The target is the bacterial small ribosomal subunit protein bS6.

Target sequence: MRKYETIVITNPDLDKALRKTFFERVEEIIVQEGGVLIRFNDWGVKKLAYEIKKKVRGDYTLIDYCGAGAVVDEMERFFRIDDRALKFMTVLLEKEADMEAVQAEIEADQAKQVEKDRQAAAEEKKAAPDAAAEKAEVAEADASSTESTETSPDEEEAK

Starting binder: GEEEEEEMRRMLAKLQRKANEVRRRAREGEPTKAPAEKVYDMYKEFRRRFPGSSEFLKSDEMIQLLDAILFFYPGDDDVFFDEDDQ

This is the structural model for those sequences.
């Protein structure tokens, strides 16, 4: 099975729903043509070297996947007809990918995503108590001069 | 290790110089198809030789390099595909 990378530039002004359905369709195409999605790697909104349809920014995504040439043909046909895609480029990385290595790559990426989600949840949980503590702290310790004098016994959270 | 990373940086520097030539030609109204195709061929070789190099592609400098390919090769206007008209 061949390993490809495709870089697609999408309209930077897509709302979350339109962006989600765009990449769901990409994944659908890959799976329907018998391919394997490895990951979507979002690079974010970047300044374009040249204006497209009066846009000076584009949203760059790297798509790692495996499949036959038909996967590429159908994916690029979709990009040509869908107004959400501005530009795209595909590179054949490996003619015969090691599918055990590909599966390990998928599992490693999933583990990283799980850890990111765990950290995000931990930060949200911490932020919620910090917001309540911050509100109480502001009401309680609202003396503009006290922060440096009160740091000795209370380590970091007032700062 | 270090020797492989140095070779990667040398290839990347060559790639940047060629992309800059495409950009210069575009600004001066010179033909861009052949040099853009060369940038794309060099980019393919770079990515195949250094598959872990995707981290370096996110930089603004690399984005401008990719744009030299994306805007001047393939899916171009009739000027880029005139080889079929000859």
């Amino acid at each position: 099975m061949r390993k490809y990378e495709t870089i697609v530039i999408t309209n930077p002004d897509l709302d979350k729903a339109l962006r989600k359905t765009f990449f769901e369709r990409v994944e659908e195409i890959i799976v329907q043509e018998g391919g394997v999605l490895i990951r979507f790697n979002d690079w974010g909104v970047k300044k374009l070297a040249y204006e497209i349809k009066k846009k000076v920014r584009g949203d760059y995504t790297l798509i790692d996947y495996c499949g036959a040439g038909a996967v590429v043909d159908e994916m690029e046909r979709f990009f040509r007809i869908d107004d959400r895609a501005l530009k795209f480029m595909t590179v054949l990385l490996e003619k015969e990918a090691d599918m055990e290595a590909v599966q390990a790559e998928i599992e490693a990426d999933q583990a990283k995503q799980v850890e990111k989600d765990r950290q995000a949840a931990a930060e949200e949980k911490k932020a919620a108590p910090d917001a309540a503590a911050e509100k109480a702290e502001v009401a309680e310790a609202d003396a503009s001069s006290t922060e440096s004098t009160e740091t000795s016994p209370d380590e970091e959270e007032a700062k | 290790g270090e020797e492989e990373e140095e070779e990667m940086r040398r290839m990347l520097a060559k790639l940047q110089r060629k992309a800059n030539e495409v950009r210069r030609r575009a600004r001066e109204g010179e033909p861009t198809k052949a040099p853009a195709e060369k940038v794309y061929d060099m980019y393919k070789e770079f990515r195949r030789r250094f598959p872990g190099s995707s981290e370096f592609l996110k930089s603004d400098e690399m984005i401008q390099l990719l744009d030299a390919i994306l805007f001047f090769y393939p899916g171009d206007d009739d000027v880029f595909f005139d080889e079929d008209d000859q």

All structures and binding effects here are computed predictions, and none has been measured.

## Trial 1

With F71->K in helix 4 and D77->E and D78->G in the tail that follows, computed binding goes up sharply. F71 lies against target L48, Y50 and I52, whereas K71 keeps only Y50. The new tail residues just graze target R80. Binder Q64 now meets target A49 and binder Y73 hydrogen-bonds to target E76, while a few contacts fade, including the bond from binder Y43 to target E5. A better-seated tail may explain the gain, but no single edit can be credited. This design becomes the parent.

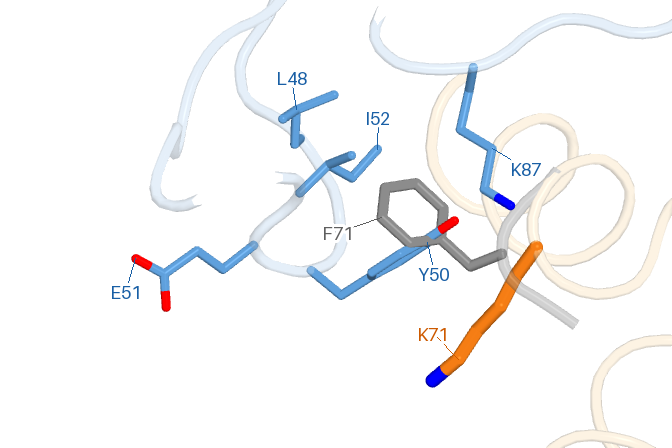
F71->K beside target L48, Y50 and I52, with the old side chain gray, the new one orange and target residues blue. These views use one predicted model apiece and draw its polar contacts as dashes; some don't hold up in repeat predictions, and the text doesn't count them.

## Trial 2

E77->K, in the tail, is expected to hurt. The light touch on target R80 disappears, as does the salt bridge from binder D76 to target K87. A positive charge plausibly sits poorly near these basic residues, so the parent stays.

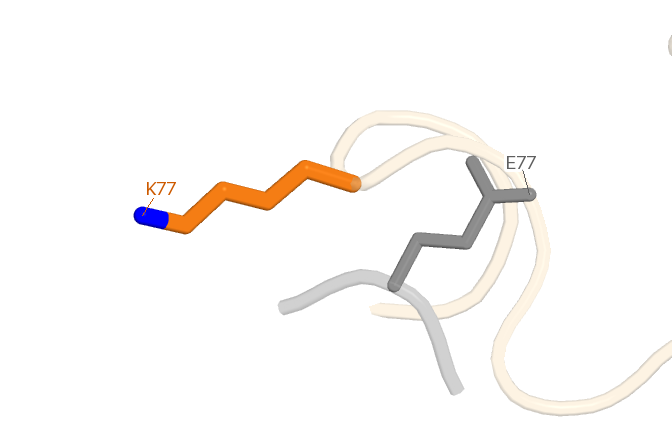
E77->K, with the old binder overlaid on the new pose and no target residue near enough to draw.

## Trial 3

Farther along the tail, E83->D is computed to be unfavorable. E83 has no lasting partner, while D83 touches target R2 and hydrogen-bonds to target Y4. These added contacts do not explain the decline, and the edit is dropped.

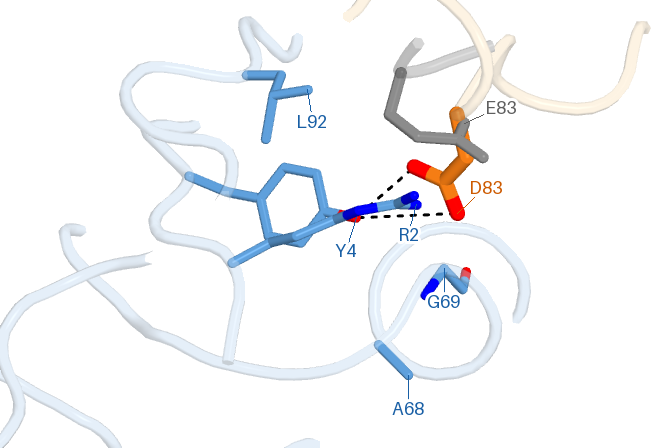
E83->D with target R2, Y4 and L92.

## Trial 4

The E77->R variant is expected to be a weaker binder than the parent. Arginine trades the faint contact with target R80 for equally faint ones with target V72 and D73. Both basic replacements fare worse, which suggests that negative charge suits this spot. E77 stays.

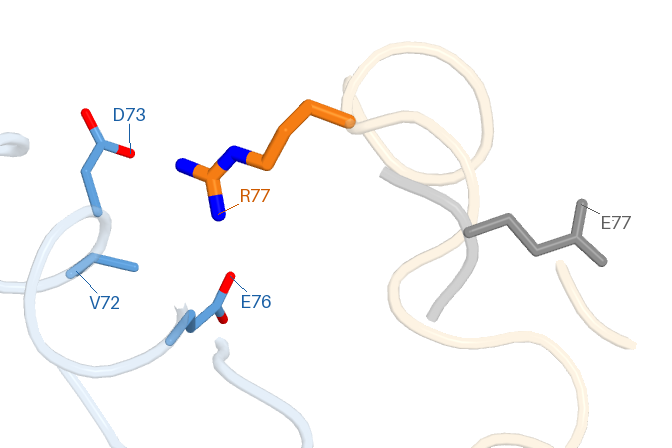
E77->R near target V72, D73 and E76, with the old binder overlaid on the new pose.

## Trial 5

R47->W in helix 2, I69->F in helix 4 and Y73->H in the tail are together predicted to be very harmful. The variant cannot be placed reliably, so only the old contacts offer clues. R47 forms a salt bridge with target E5, which tryptophan cannot replace. I69 and Y73 both rest against target M89, and Y73 also bonds to target E76 and the T90 backbone. Any of the edits could be responsible, and none is kept.

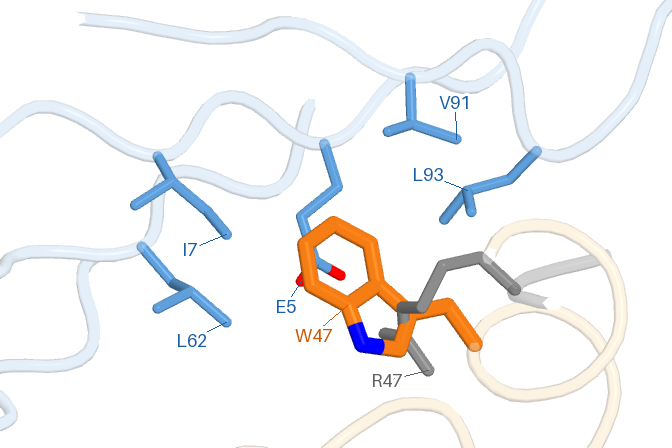
R47->W among target E5, V91 and L93.

## Trial 6

After D67->F and L70->W in helix 4 and Q86->E at the C-terminus, computed binding goes down steeply. Phenylalanine still touches target Y60 but cannot make D67's hydrogen bonds to that residue and the target A49 backbone. W70 keeps target M89 but exchanges target I9 and F88 for K87. Position 86 remains unengaged. Helix 2 also loses its bonds to the target backbone, suggesting that the added bulk unsettles the wider interface. The parent stands.

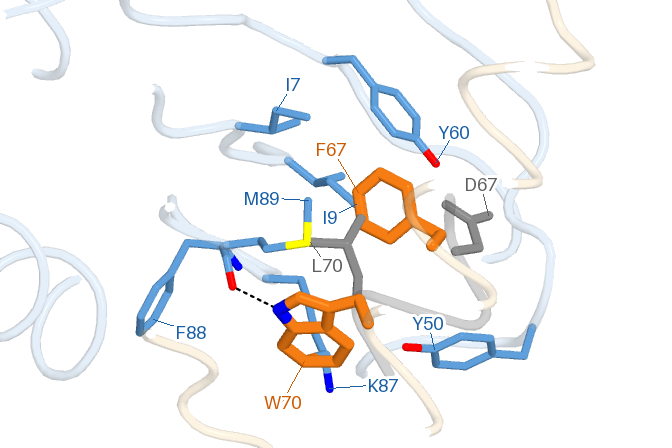
L70->W and D67->F with target I9, Y60, K87 and M89.

## Trial 7

Y43->H and R48->D in helix 2, with terminal Q86->M, are expected to hurt badly and are discarded. No dependable binding arrangement emerges. In the parent, Y43 covers target M89 and V91, while R48 bonds to the target L92 backbone and lies along L93. Histidine offers less nonpolar surface, and aspartate lacks arginine's reach and hydrogen-bond donors, so either could matter.

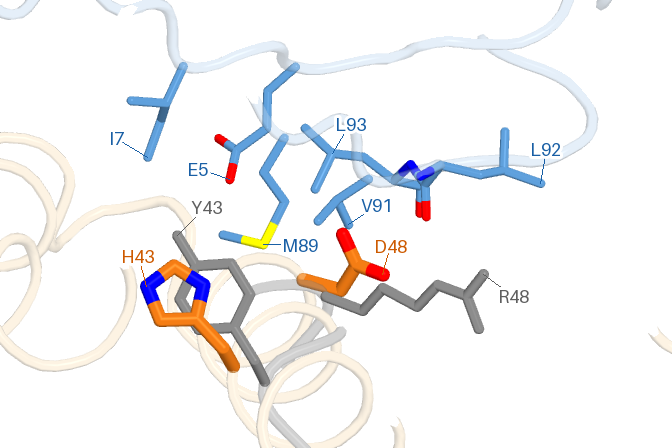
Y43->H and R48->D by target M89, V91, L92 and L93, with the variant overlaid on the parent's pose.

## Trial 8

D67->E alone is computed to be strongly unfavorable. Glutamate still touches target A49, but the hydrogen bonds to its backbone and to target Y60 are gone, along with the contact with target Y50, and the binder shifts. Since the charge is unchanged, this helix 4 site probably depends on aspartate's exact length. D67 stays.

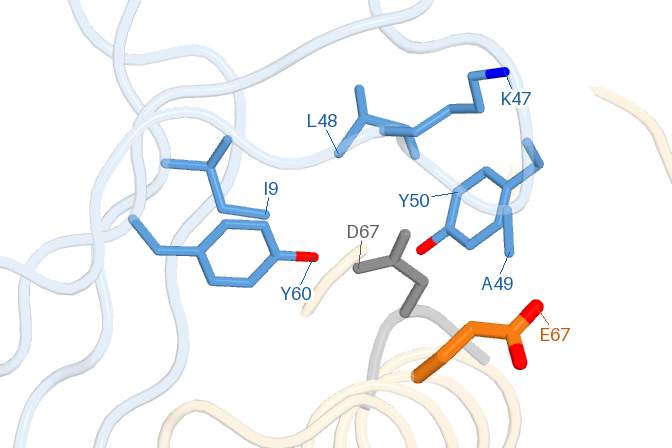
D67->E beside target A49, Y50 and Y60.

## Trial 9

Combining R48->Q in helix 2, L57->I in helix 3 and Y73->I in the tail gives what is expected to be a much weaker binder. Its placement is uncertain. Isoleucine cannot supply Y73's side-chain hydrogen bonding, and the other edits may disturb R48's bond to target L92 and L57's fit against target W43. Their effects cannot be separated, and the parent is retained.

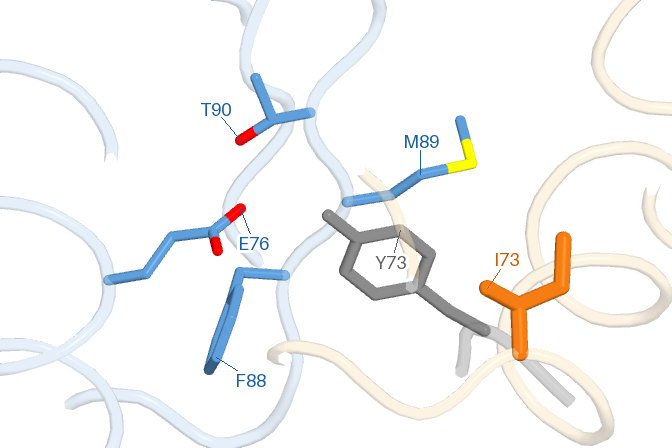
Y73->I with target E76, F88, M89 and T90.

## Trial 10

D67->W is predicted to be very harmful and leaves no trustworthy model of the complex. A large indole probably cannot fit where the small carboxylate links target A49 and Y60, consistent with the trouble caused by even glutamate. The edit is dropped.

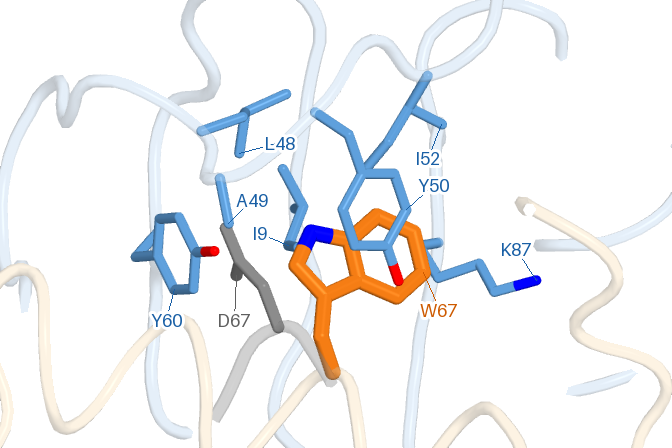
D67->W among target L48, A49, Y50 and Y60.

## Trial 11

With R48->L, S54->D and D67->A, in helices 2, 3 and 4, computed binding falls far below the parent's, and the new contacts cannot be assigned. Leucine and alanine remove the groups that bond to target L92, A49 and Y60. S54 only skims target W43 and L62, nonpolar neighbors that may not welcome a charge. None of these edits carries forward.

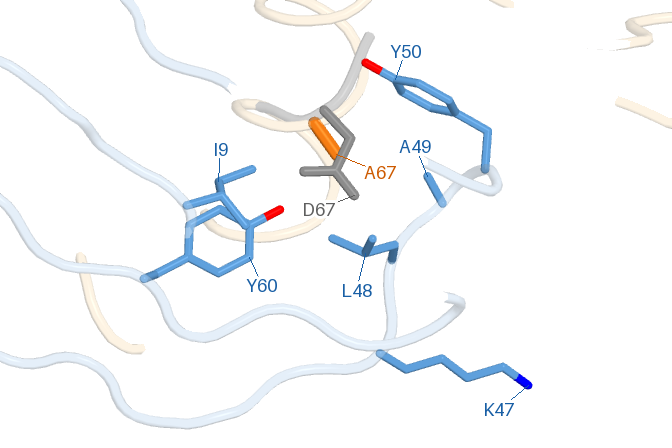
D67->A near target A49, Y50 and Y60.

## Trial 12

On its own, Q86->M is expected to hurt. Neither version of the binder's last residue holds on to the target, so the contacts offer no explanation. Q86 stays.

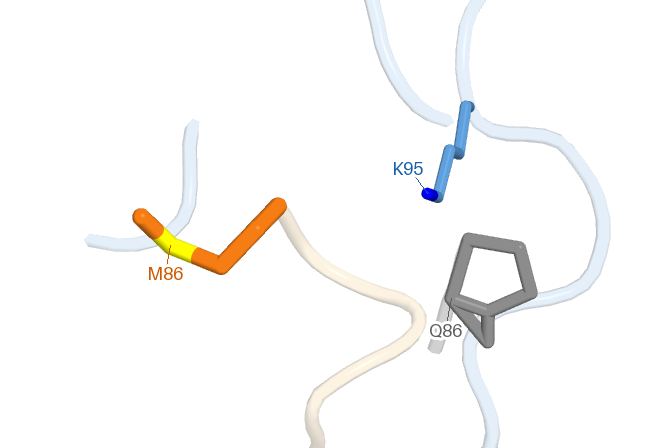
Q86->M near target K95, with the old binder overlaid on the new pose.

## Trial 13

L70->E and K71->M in helix 4, plus D76->R in the tail, are computed to be highly unfavorable, with no reliable docking position. L70 normally nestles among target I9, F88 and M89, where burying a carboxylate should be costly. Reversing D76's charge would break its salt bridge to target K87, while the effect on K71's contact with target Y50 is unknown. The parent is unchanged.

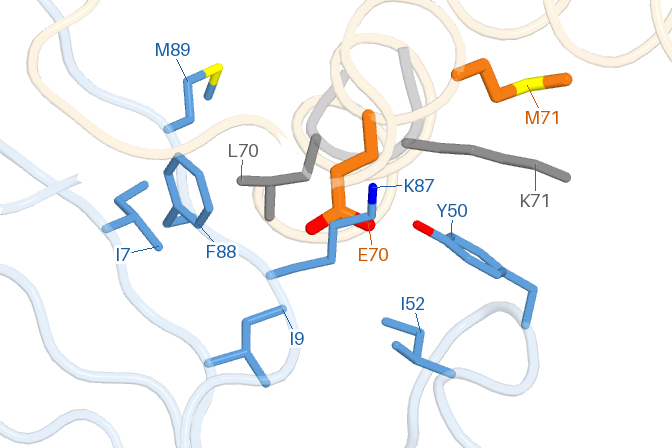
L70->E and K71->M by target I9, Y50, F88 and M89, with the variant overlaid on the parent's pose.

## Trial 14

S54->L in helix 3, with I63->S and K71->E in helix 4, is predicted to be harmless but no real help, so the parent remains. L54 makes firmer contact with target L62. S63 gives up isoleucine's contact with target Y60 and scarcely reaches target K46. E71 touches target Y50 as lysine does. These sites may be tolerant, or gains and losses may cancel.

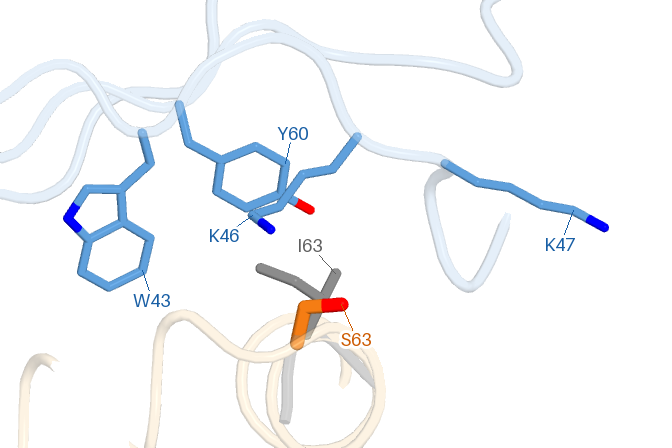
I63->S with target W43, K46 and Y60.

## Trial 15

R23->D, in helix 1, is expected to help. Neither side chain engages the target. Elsewhere, binder Y40 gains contact with target V91, and binder R47 fits less closely against target E5 while keeping its salt bridge. A longer-range charge effect is possible, but the contacts do not establish a cause. This variant becomes the parent.

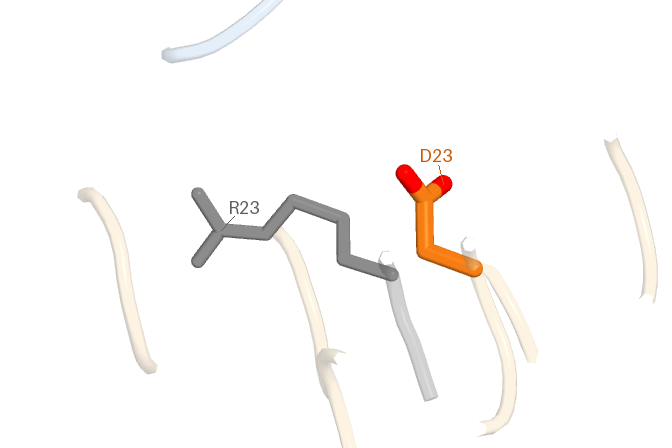
R23->D, with no target residue near enough to draw.

## Trial 16

Y40->S, in helix 2, sends computed binding down sharply. Tyrosine spans target M89 and V91 and hydrogen-bonds to the target T90 backbone, and serine maintains none of this. Binder Q64, L66 and L70 also lose contacts, suggesting that the ring helps seat helix 4 as well. Y40 stays.

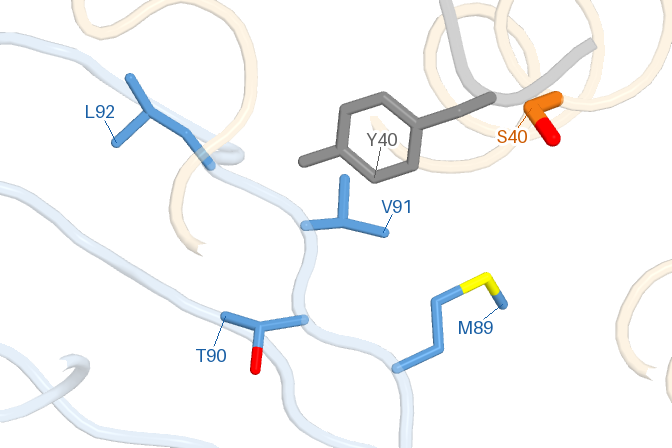
Y40->S beside target M89, T90 and V91.

## Trial 17

F81->K, in the tail, is predicted to be harmful and is not kept. Neither residue has a stable target partner. Binder F80 gains contacts with target Y4, V72 and T90, while binder Y40 loses target V91. The tail may rearrange, but the reason for the decline is unclear.

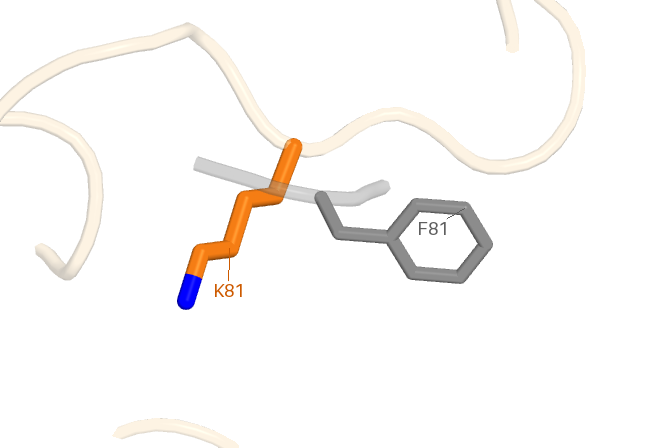
F81->K, with no target residue within drawing range.

## Final design

The best design comes from trial 15 and carries R23->D, F71->K, D77->E and D78->G. It is expected to be a much stronger binder than the start, and its interface is predicted with confidence.

Final binder: GEEEEEEMRRMLAKLQRKANEVDRRAREGEPTKAPAEKVYDMYKEFRRRFPGSSEFLKSDEMIQLLDAILKFYPGDEGVFFDEDDQ

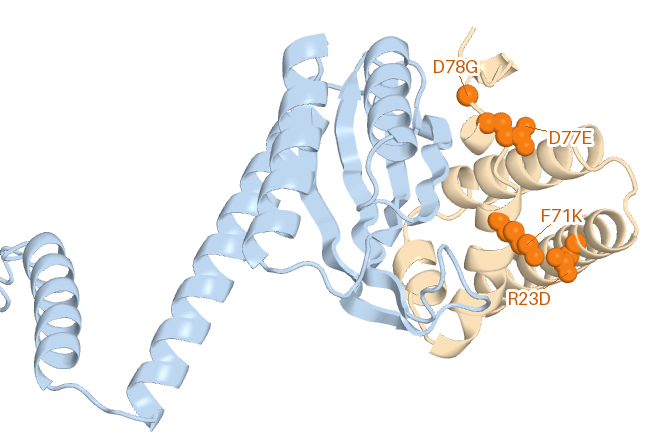
The final complex, with the target pale blue, the binder pale orange and side chains that differ from the start as orange spheres.

## What the predictions favor

The clearest preferences are aspartate at binder position 67, sized to bond with target Y60 and the A49 backbone, and tyrosine at binder position 40, covering the target strand from M89 to V91.

Binder Y43, I69, L70 and Y73 add nonpolar surface around target M89, and binder L57 and L66 meet target W43. Binder R47 and D76 pair with target E5 and K87, while binder R48 and Y73 bond to the target backbone. These roles rest on modelled contacts and combined edits, so their individual importance is less certain.

The predictions favor acidic over basic residues at binder positions 23 and 77, and suggest some freedom at 54, 63 and 71. They argue against enlarging D67, shrinking Y40 and, more tentatively, adding charge or bulk at L70. Even the tail needs care, since edits at 81, 83 and 86 each lower computed binding, sometimes despite new contacts.